Biochemist: Which surface does this 63-residue minibinder cover on its target, a restriction endonuclease from Chloroflexota?

The target sequence is MAQAPAAPQTVHEEGEPLAVREGITADEYFRMPETVIPHNLIDGVLYMSPSPFWRHQEIVGDLYDAMRHVARELGGSALISPMDCRLPDGSVLQPDVGYIALENLGIIHDHIVGAPDLVIEVLSRGTRRFDRTKKLAVYARNGVREAWLVDPDSETVIVFTGDGGRWIREQSILFGEPIPSFVLPPATYGLSPTPPAGNVASGQLPAADQDRADPHIS

The starting binder is DDDEDKVRFRFNINGRSGRLTVDKDDPDRYEKAYEAIREALEDSGDDDEDAVEALRAILWLLS

This is the structural model for those sequences.
């Protein structure tokens, strides 16, 4: 028998929740104590998720900065996780980032009560399947108008446009390209591709060379 | 019929899974959850940080 090589990597397989509890209403959920563990309540099932990695949080922060800038220009509001969004069907979701248009600010209370105009989920290996299947479907049927799935691994954004309780359009674009949105002006929203590793031959390291990833939005 | 008094949960730690059903008022529910997690991890010989994260999630779900 030839000895098999050790499996090369990854202990972070495709994401199942850490734990799941069934039979919880939204009212029961809001009586539970606070937690720092990521979670979502869908159809009476409370799904607990693993903590995100640093790259995920870096991208969430950049997106939130961009959303706050746009919110000041347009009169809306930005949100960032953890923030409960209580949706019309009784689900309670926590999007990574969100935007609420001026005409929809009435959903803002101590929690969000209603559908944000835009929700953004930054994918991680621990939650990728959950975000792409369960959360996305819940957002659509509850009247969220637009959703972005941001994938740091492939450096892509998938933009979903909602109508009538379902997603009617899906577009994929690369980091660095303007995101085609019906809710917001087209822009890159702080998403920049990782520079190619092979471009170090120039030899110059000017102090200002980092302005392309620029916090231009802040 | 008696689902209202029970907490049903499942957990998954890097492909290792388990489930547990306990009464909401079971005084041993936390110990039962701990044992279920520990038993699942012993079969795999796995590290303690994954067990702690899952245990914290389950303790909160039982509260």
């Amino acid at each position: 028998m030839a000895q098999a090589p050790a499996a090369p990597q990854t202990v972070h397989e495709e994401g199942e929740p850490l734990a799941v509890r069934e039979g919880i209403t939204a009212d029961e959920y809001f009586r539970m104590p606070e937690t720092v563990i990521p979670h979502n309540l869908i159809d009476g099932v409370l799904y607990m998720s693993p903590s995100p990695f640093w790259r995920h949080q870096e991208i969430v922060g950049d997106l939130y900065d961009a959303m706050r800038h746009v919110a000041r220009e347009l009169g809306g509001s930005a949100l960032i996780s953890p923030m409960d969004c209580r949706l019309p069907d009784g689900s309670v979701l926590q999007p990574d980032v969100g935007y609420i248009a001026l005409e929809n600010l009435g959903i803002i209370h101590d929690h969000i009560v209603g559908a944000p105009d835009l929700v953004i989920e930054v994918l991680s290996r621990g939650t990728r399947r959950f975000d792409r299947t369960k959360k996305l479907a819940v957002y659509a049927r509850n009247g969220v108008r637009e959703a972005w799935l941001v994938d740091p691994d492939s450096e892509t954004v998938i933009v979903f446009t909602g109508d009538g309780g379902r997603w009617i359009r899906e577009q994929s674009i690369l980091f660095g390209e303007p995101i085609p949105s019906f809710v917001l002006p087209p822009a890159t929203y702080g998403l920049s591709p990782t520079p190619p590793a092979g471009n170090v031959a120039s030899g110059q390291l000017p102090a200002a060379d980092q302005d392309r990833a620029d916090p231009h939005i802040s | 019929d008696d689902d209202e008094d029970k907490v049903r949960f499942r957990f998954n730690i890097n492909g290792r899974s388990g489930r547990l059903t306990v009464d909401k008022d079971d005084p041993d529910r936390y110990e039962k959850a701990y044992e279920a997690i520990r038993e699942a991890l012993e079969d795999s010989g796995d590290d303690d940080e994954d067990a702690v994260e899952a245990l914290r999630a389950i303790l909160w779900l039982l509260s």

Structural biologist: It covers an exposed strand edge and a largely hydrophobic patch beside it. All structures and binding effects here are computed, not measured, and may be mistaken. In the binder's first strand, R8, R10 and N12 form backbone hydrogen bonds with target E22, V20 and L18. From its second helix, E53, A57, W60 and L61 cover the patch, which includes target L18, M32, L46 and M48.

Biochemist: Do R10T, F11M and I13L make it a better binder?

Structural biologist: No, a worse one is predicted. All three lie in the first strand, where R10 pairs with target V20, F11 rests on target A19, and I13 has no stable partner on the target. The variant cannot be placed reliably, so no new contacts explain the loss.

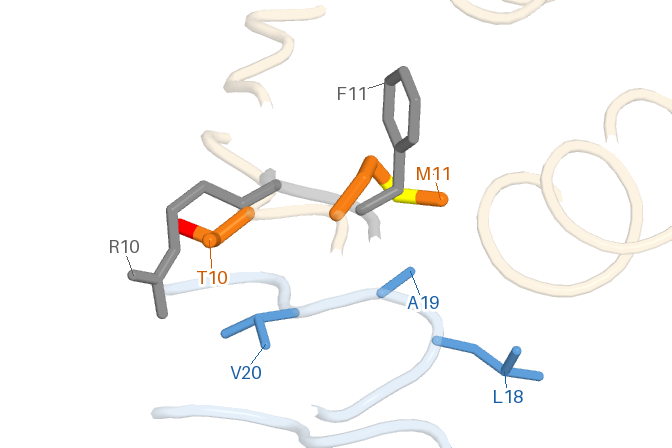
R10T and F11M overlaid on the earlier pose near target L18, A19 and V20, with old side chains gray, new ones orange and target residues blue. Each close-up shows one of several predicted models, with close polar atoms joined by dashes; the description keeps to bonds found in a majority of the models.

Biochemist: How do I37V and S63Q alter recognition of the target?

Structural biologist: Predicted recognition is essentially unchanged. Binder position 37, in the first helix, makes no lasting contact either way. At the binder's tail, glutamine lies against target P33, which serine only grazes, but brings no evident benefit. The starting design remains the current lead.

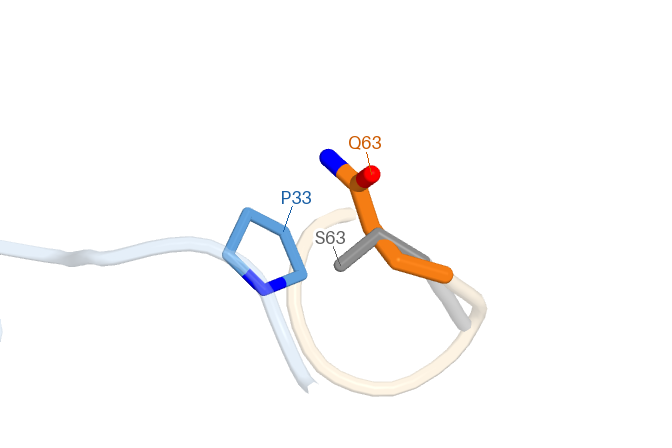
S63Q beside target P33, with the old binder overlaid on the new pose.

Biochemist: Say we put in V7F and F11N. Gain, loss, or no real change?

Structural biologist: A predicted loss. These first-strand positions originally touch target R21 and A19, and the variant has no dependable bound arrangement. Extra bulk at 7 or lost hydrophobic surface at 11 could be responsible.

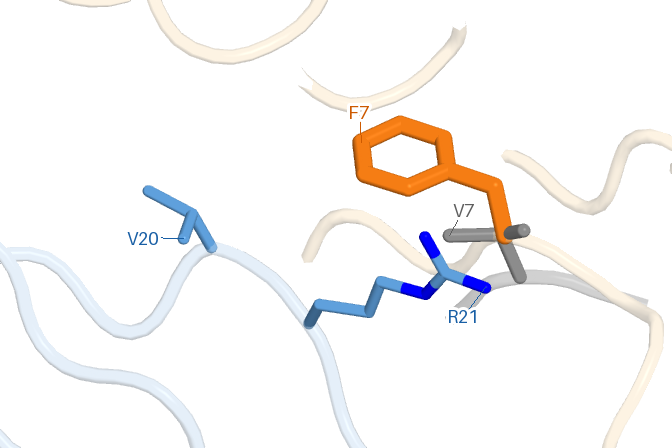
V7F with target V20 and R21.

Biochemist: Are R10T and R56E likely to make the binder stickier?

Structural biologist: No, predicted binding is about the same, so neither is kept. T10 preserves the hydrogen bond to target V20, which needs only the backbone. Binder position 56, in the second helix, just brushes target I37 with either charge. Small shifts elsewhere, including a hydrogen bond from binder N12 to target E16, yield no net gain.

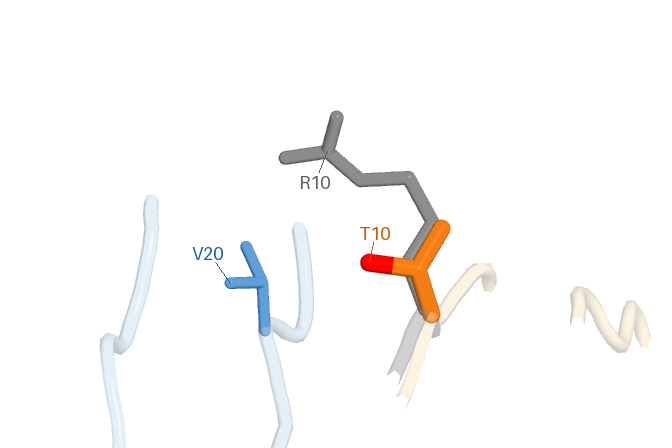
R10T with target V20.

Biochemist: Are R8S, R10Q and F11Y favourable or unfavourable?

Structural biologist: Unfavourable, by prediction. Binder R8 and R10 pair with target E22 and V20, while F11 meets target A19. The variant's placement is uncertain. Backbone pairing can in principle survive new side chains, so the tyrosine hydroxyl is one suspect, though its effect is not isolated.

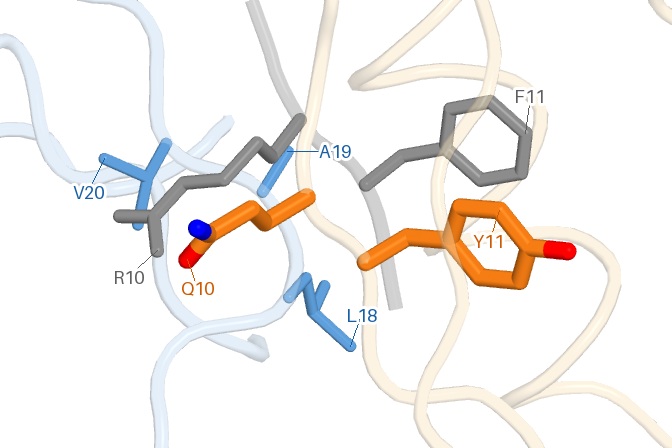
R10Q and F11Y with target L18, A19 and V20.

Biochemist: How would you characterise R8A with L61I?

Structural biologist: Impaired binding is predicted. R8 pairs with target E22, and L61, in the second helix, nestles among target A19, V20, R21, L46 and M48. No trustworthy complex emerges afterwards. Isoleucine branches closer to the backbone and may fit that hollow poorly, but R8A could also contribute.

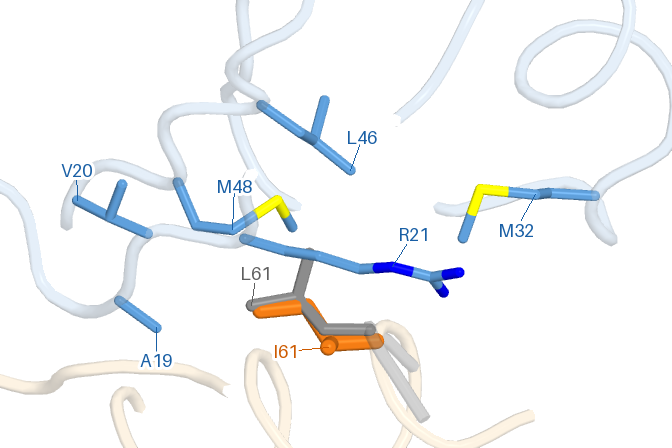
L61I among target A19, V20, R21, M32, L46 and M48.

Biochemist: Do V7Y, R10V and F11W make a better binder?

Structural biologist: No, the prediction is a worse one. The original first-strand residues meet target R21, V20 and A19, respectively, and their replacements cannot be located with confidence. Two enlarged side chains might crowd the strand and disturb its pairing.

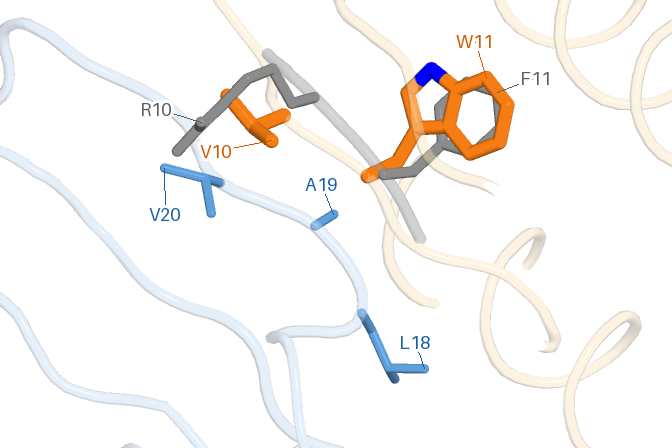
R10V and F11W overlaid on the earlier pose near target L18, A19 and V20.

Biochemist: What do R10T and N12F do to recognition?

Structural biologist: Predicted recognition improves, and this variant becomes the current lead. Both strand positions keep their backbone bonds, to target V20 and L18. F12 touches target E16, as asparagine does, and also reaches target P17, although binder F11 loses contact with target A19. Aromatic rings often sit well against proline, which may explain the gain, but N12F is not tested alone.

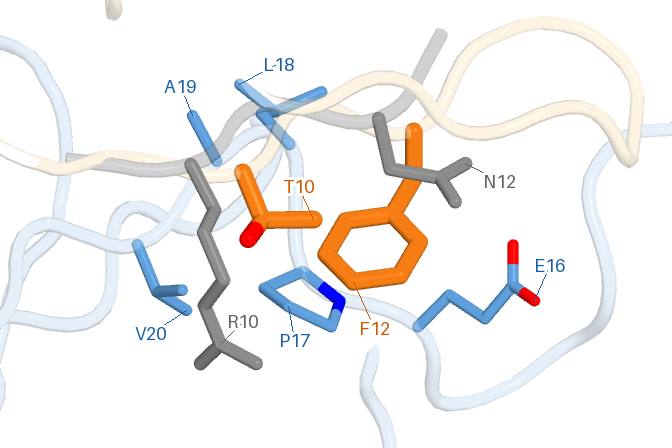
N12F and R10T along target E16 to V20.

Biochemist: Suppose we add T10I, R16M and E53Q. Gain, loss, or neither?

Structural biologist: A large predicted loss. In the current lead, T10 pairs with target V20, and R16, in the second strand, skims target Q9. Binder E53 lies against target L18 and P50 and hydrogen-bonds to the backbone of target S51. Neutral glutamine might weaken that bond, but without a credible pose the cause stays open.

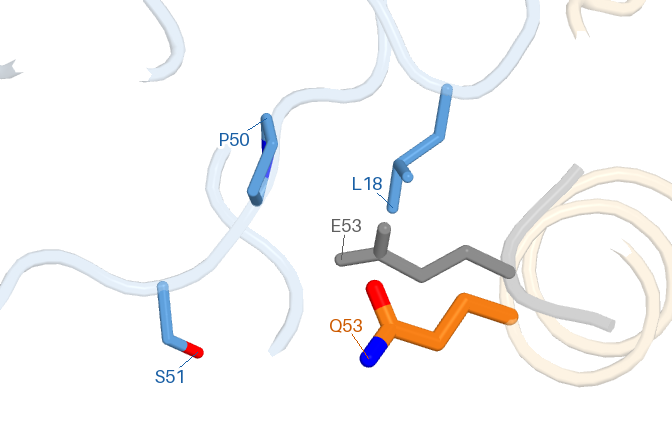
E53Q with target L18, P50 and S51.

Biochemist: Should D47N and E53V make it stickier?

Structural biologist: No, it is expected to be less sticky. Binder loop position 47 has no persistent target contact before or after. V53 still touches target L18 but gives up target P50 and the S51 hydrogen bond, and binder W60 loses its packing against target P33. Valine's side chain is short and cannot hydrogen-bond, a plausible cause, though D47N comes with it.

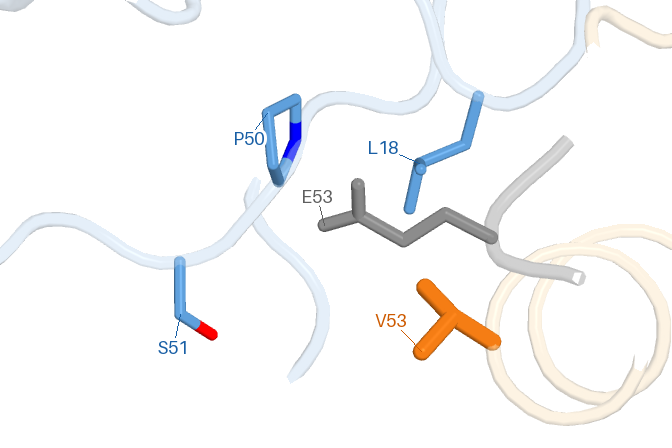
E53V with target L18, P50 and S51.

Biochemist: Is the combination of F9W, N14V and D43V favourable?

Structural biologist: It is predicted to be strongly unfavourable. F9, in the first strand, leans on target R21, whereas N14 in a loop and D43 in the first helix lack stable target contacts. The new binding geometry is unresolved. Tryptophan may be too large, or valine may strain a turn that suits asparagine.

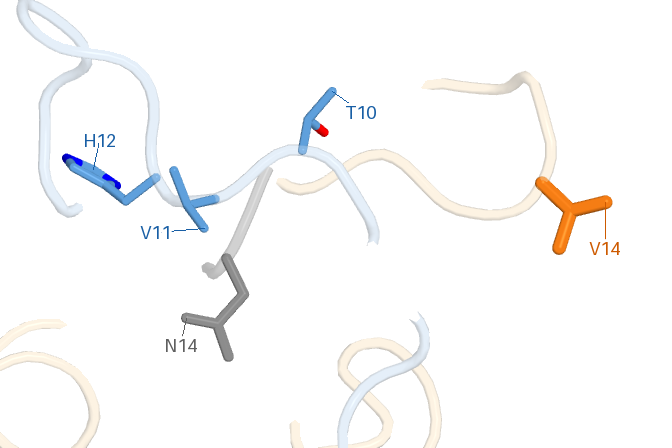
N14V overlaid on the earlier pose near target T10, V11 and H12.

Biochemist: Characterise the outcome of F12L, A54S and A57K.

Structural biologist: Severely impaired binding is predicted. The substitutions remove the ring lying on target E16 and P17 and alter two second-helix alanines: A54, which grazes target L18, and A57, which sits against target L18 and M48. No reliable pose results. A long, charged lysine seems ill suited to that greasy spot, although any of the three could matter.

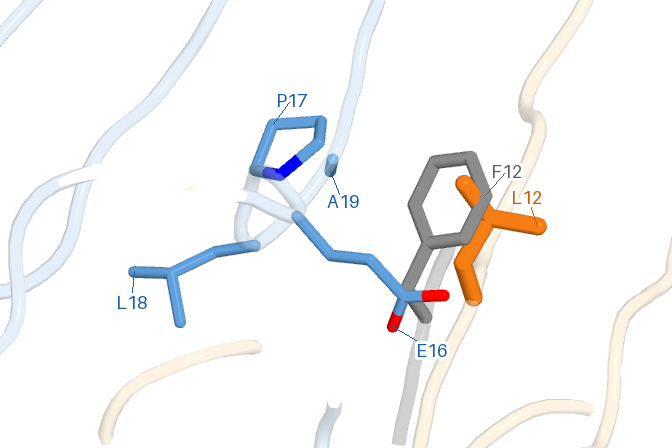
F12L overlaid on the earlier pose near target E16 to A19.

Biochemist: Do F9I, I13L and S63Q give a better binder?

Structural biologist: Yes, a far better one by prediction, and it becomes the current lead. I9 retains the contact with target R21, Q63 retains that with target P33, and strand position 13 still has no steady partner. Elsewhere, binder F11 regains target A19 and binder L61 gains packing on target V20. The strand and helix may settle together more snugly, but the contacts explain neither the size of the gain nor which substitution supplies it.

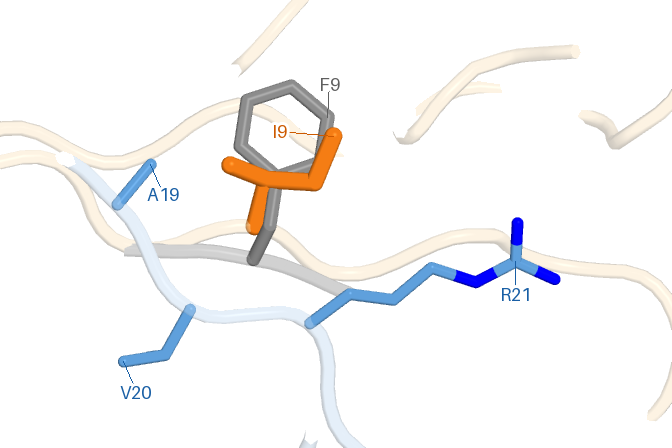
F9I with target A19, V20 and R21.

Biochemist: How does recognition respond to G15P, E49R and L61F?

Structural biologist: It worsens sharply in the prediction. Neither G15, in a loop, nor E49, in the second helix, holds on to the target, while L61 fills the hollow by target A19, L46 and M48. The variant finds no convincing placement. Phenylalanine could overfill that space, or proline could distort the turn.

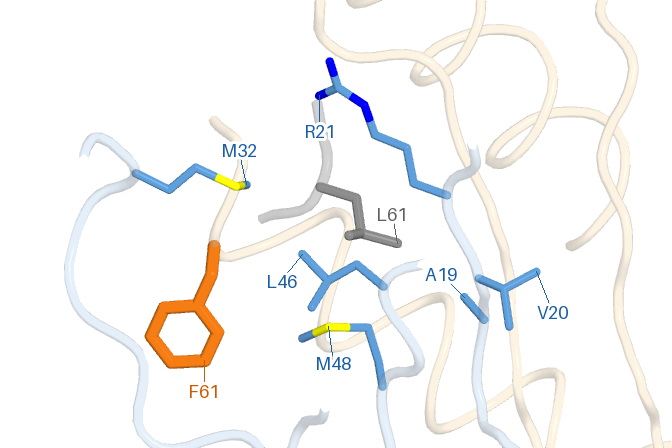
L61F overlaid on the earlier pose among target A19, V20, R21, M32, L46 and M48.

Biochemist: Say we introduce V7Q, G15T and D50Q. Gain, loss, or little change?

Structural biologist: A large computed loss. Only V7 has a consistent partner beforehand, target R21, since G15 and the second helix's D50 have none. The new contacts are too uncertain to explain the result. A polar residue at 7 or a less flexible turn at 15 might be costly.

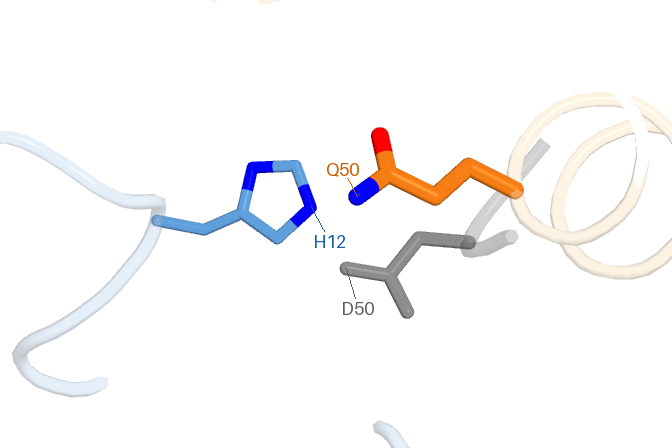
D50Q overlaid on the earlier pose near target H12.

Biochemist: Are V7I, L41Q and W60F likely to increase stickiness?

Structural biologist: No, predicted binding is about level, and the current lead stays. I7 keeps the contact with target R21, and position 41, in the first helix, still makes no regular contact. F60 covers target M32, P33, T35 and M48, but lacks tryptophan's reach to target L46 and its hydrogen bond to the P33 backbone. A smaller ring may suffice, unless the other substitutions mask a cost.

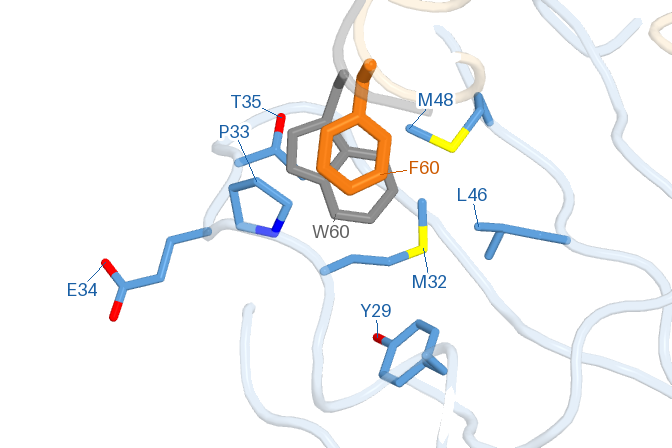
W60F with target Y29, M32, P33, E34, T35, L46 and M48.

Biochemist: Would you call V7I, Y30K and A54V favourable or unfavourable?

Structural biologist: Favourable, according to the prediction, and all three are kept. I7 again lies on target R21, and first-helix position 30 has no settled target contact as either residue. V54 now presses against target L18, which alanine scarcely reaches. Filling that gap with a hydrophobic group is a reasonable explanation, although the substitutions are not separated.

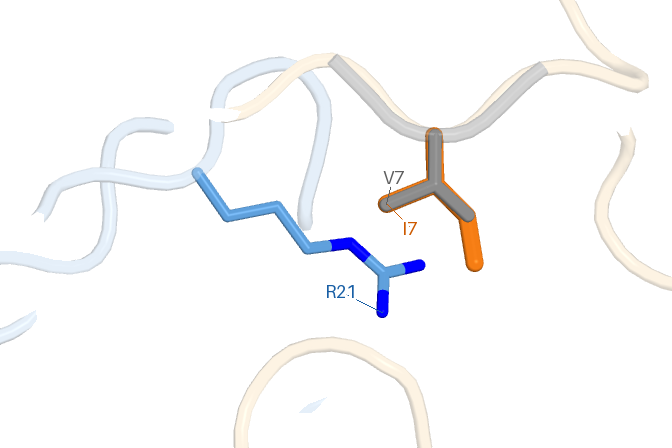
V7I with target R21.

Biochemist: Which design is best overall?

Structural biologist: That last variant, which carries V7I, F9I, R10T, N12F, I13L, Y30K, A54V and S63Q. It is predicted to bind far better than the start, with a confidently modelled interface.

Its sequence is DDDEDKIRITFFLNGRSGRLTVDKDDPDRKEKAYEAIREALEDSGDDDEDAVEVLRAILWLLQ

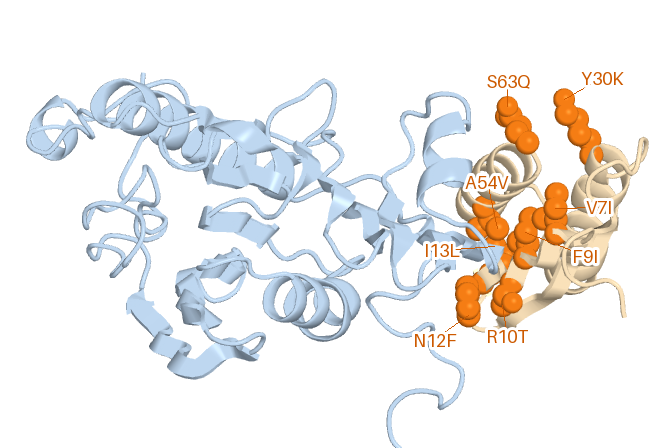
The whole final complex, with the target pale blue, the binder pale orange and side chains that differ from the start as orange spheres.

Biochemist: What does this target want from a binder?

Structural biologist: The predictions favour a strand whose positions 8, 10 and 12 pair through the backbone with target E22, V20 and L18. Threonine serves at 10, with branched hydrophobic residues at 7 and 9 against target R21, phenylalanine at 11 on target A19, and an aromatic ring at 12 over target P17.

On the helix, they favour glutamate at 53 for the backbone of target S51, valine at 54 and alanine at 57 by target L18, an aromatic residue at 60 over target M32 and M48, and leucine at 61.

Most warnings come from combined substitutions, so they are tentative. The predictions argue against replacing binder F11, E53 or L61, placing large rings at 7, tryptophan at 9 or lysine at 57, and altering the turn at 14 and 15.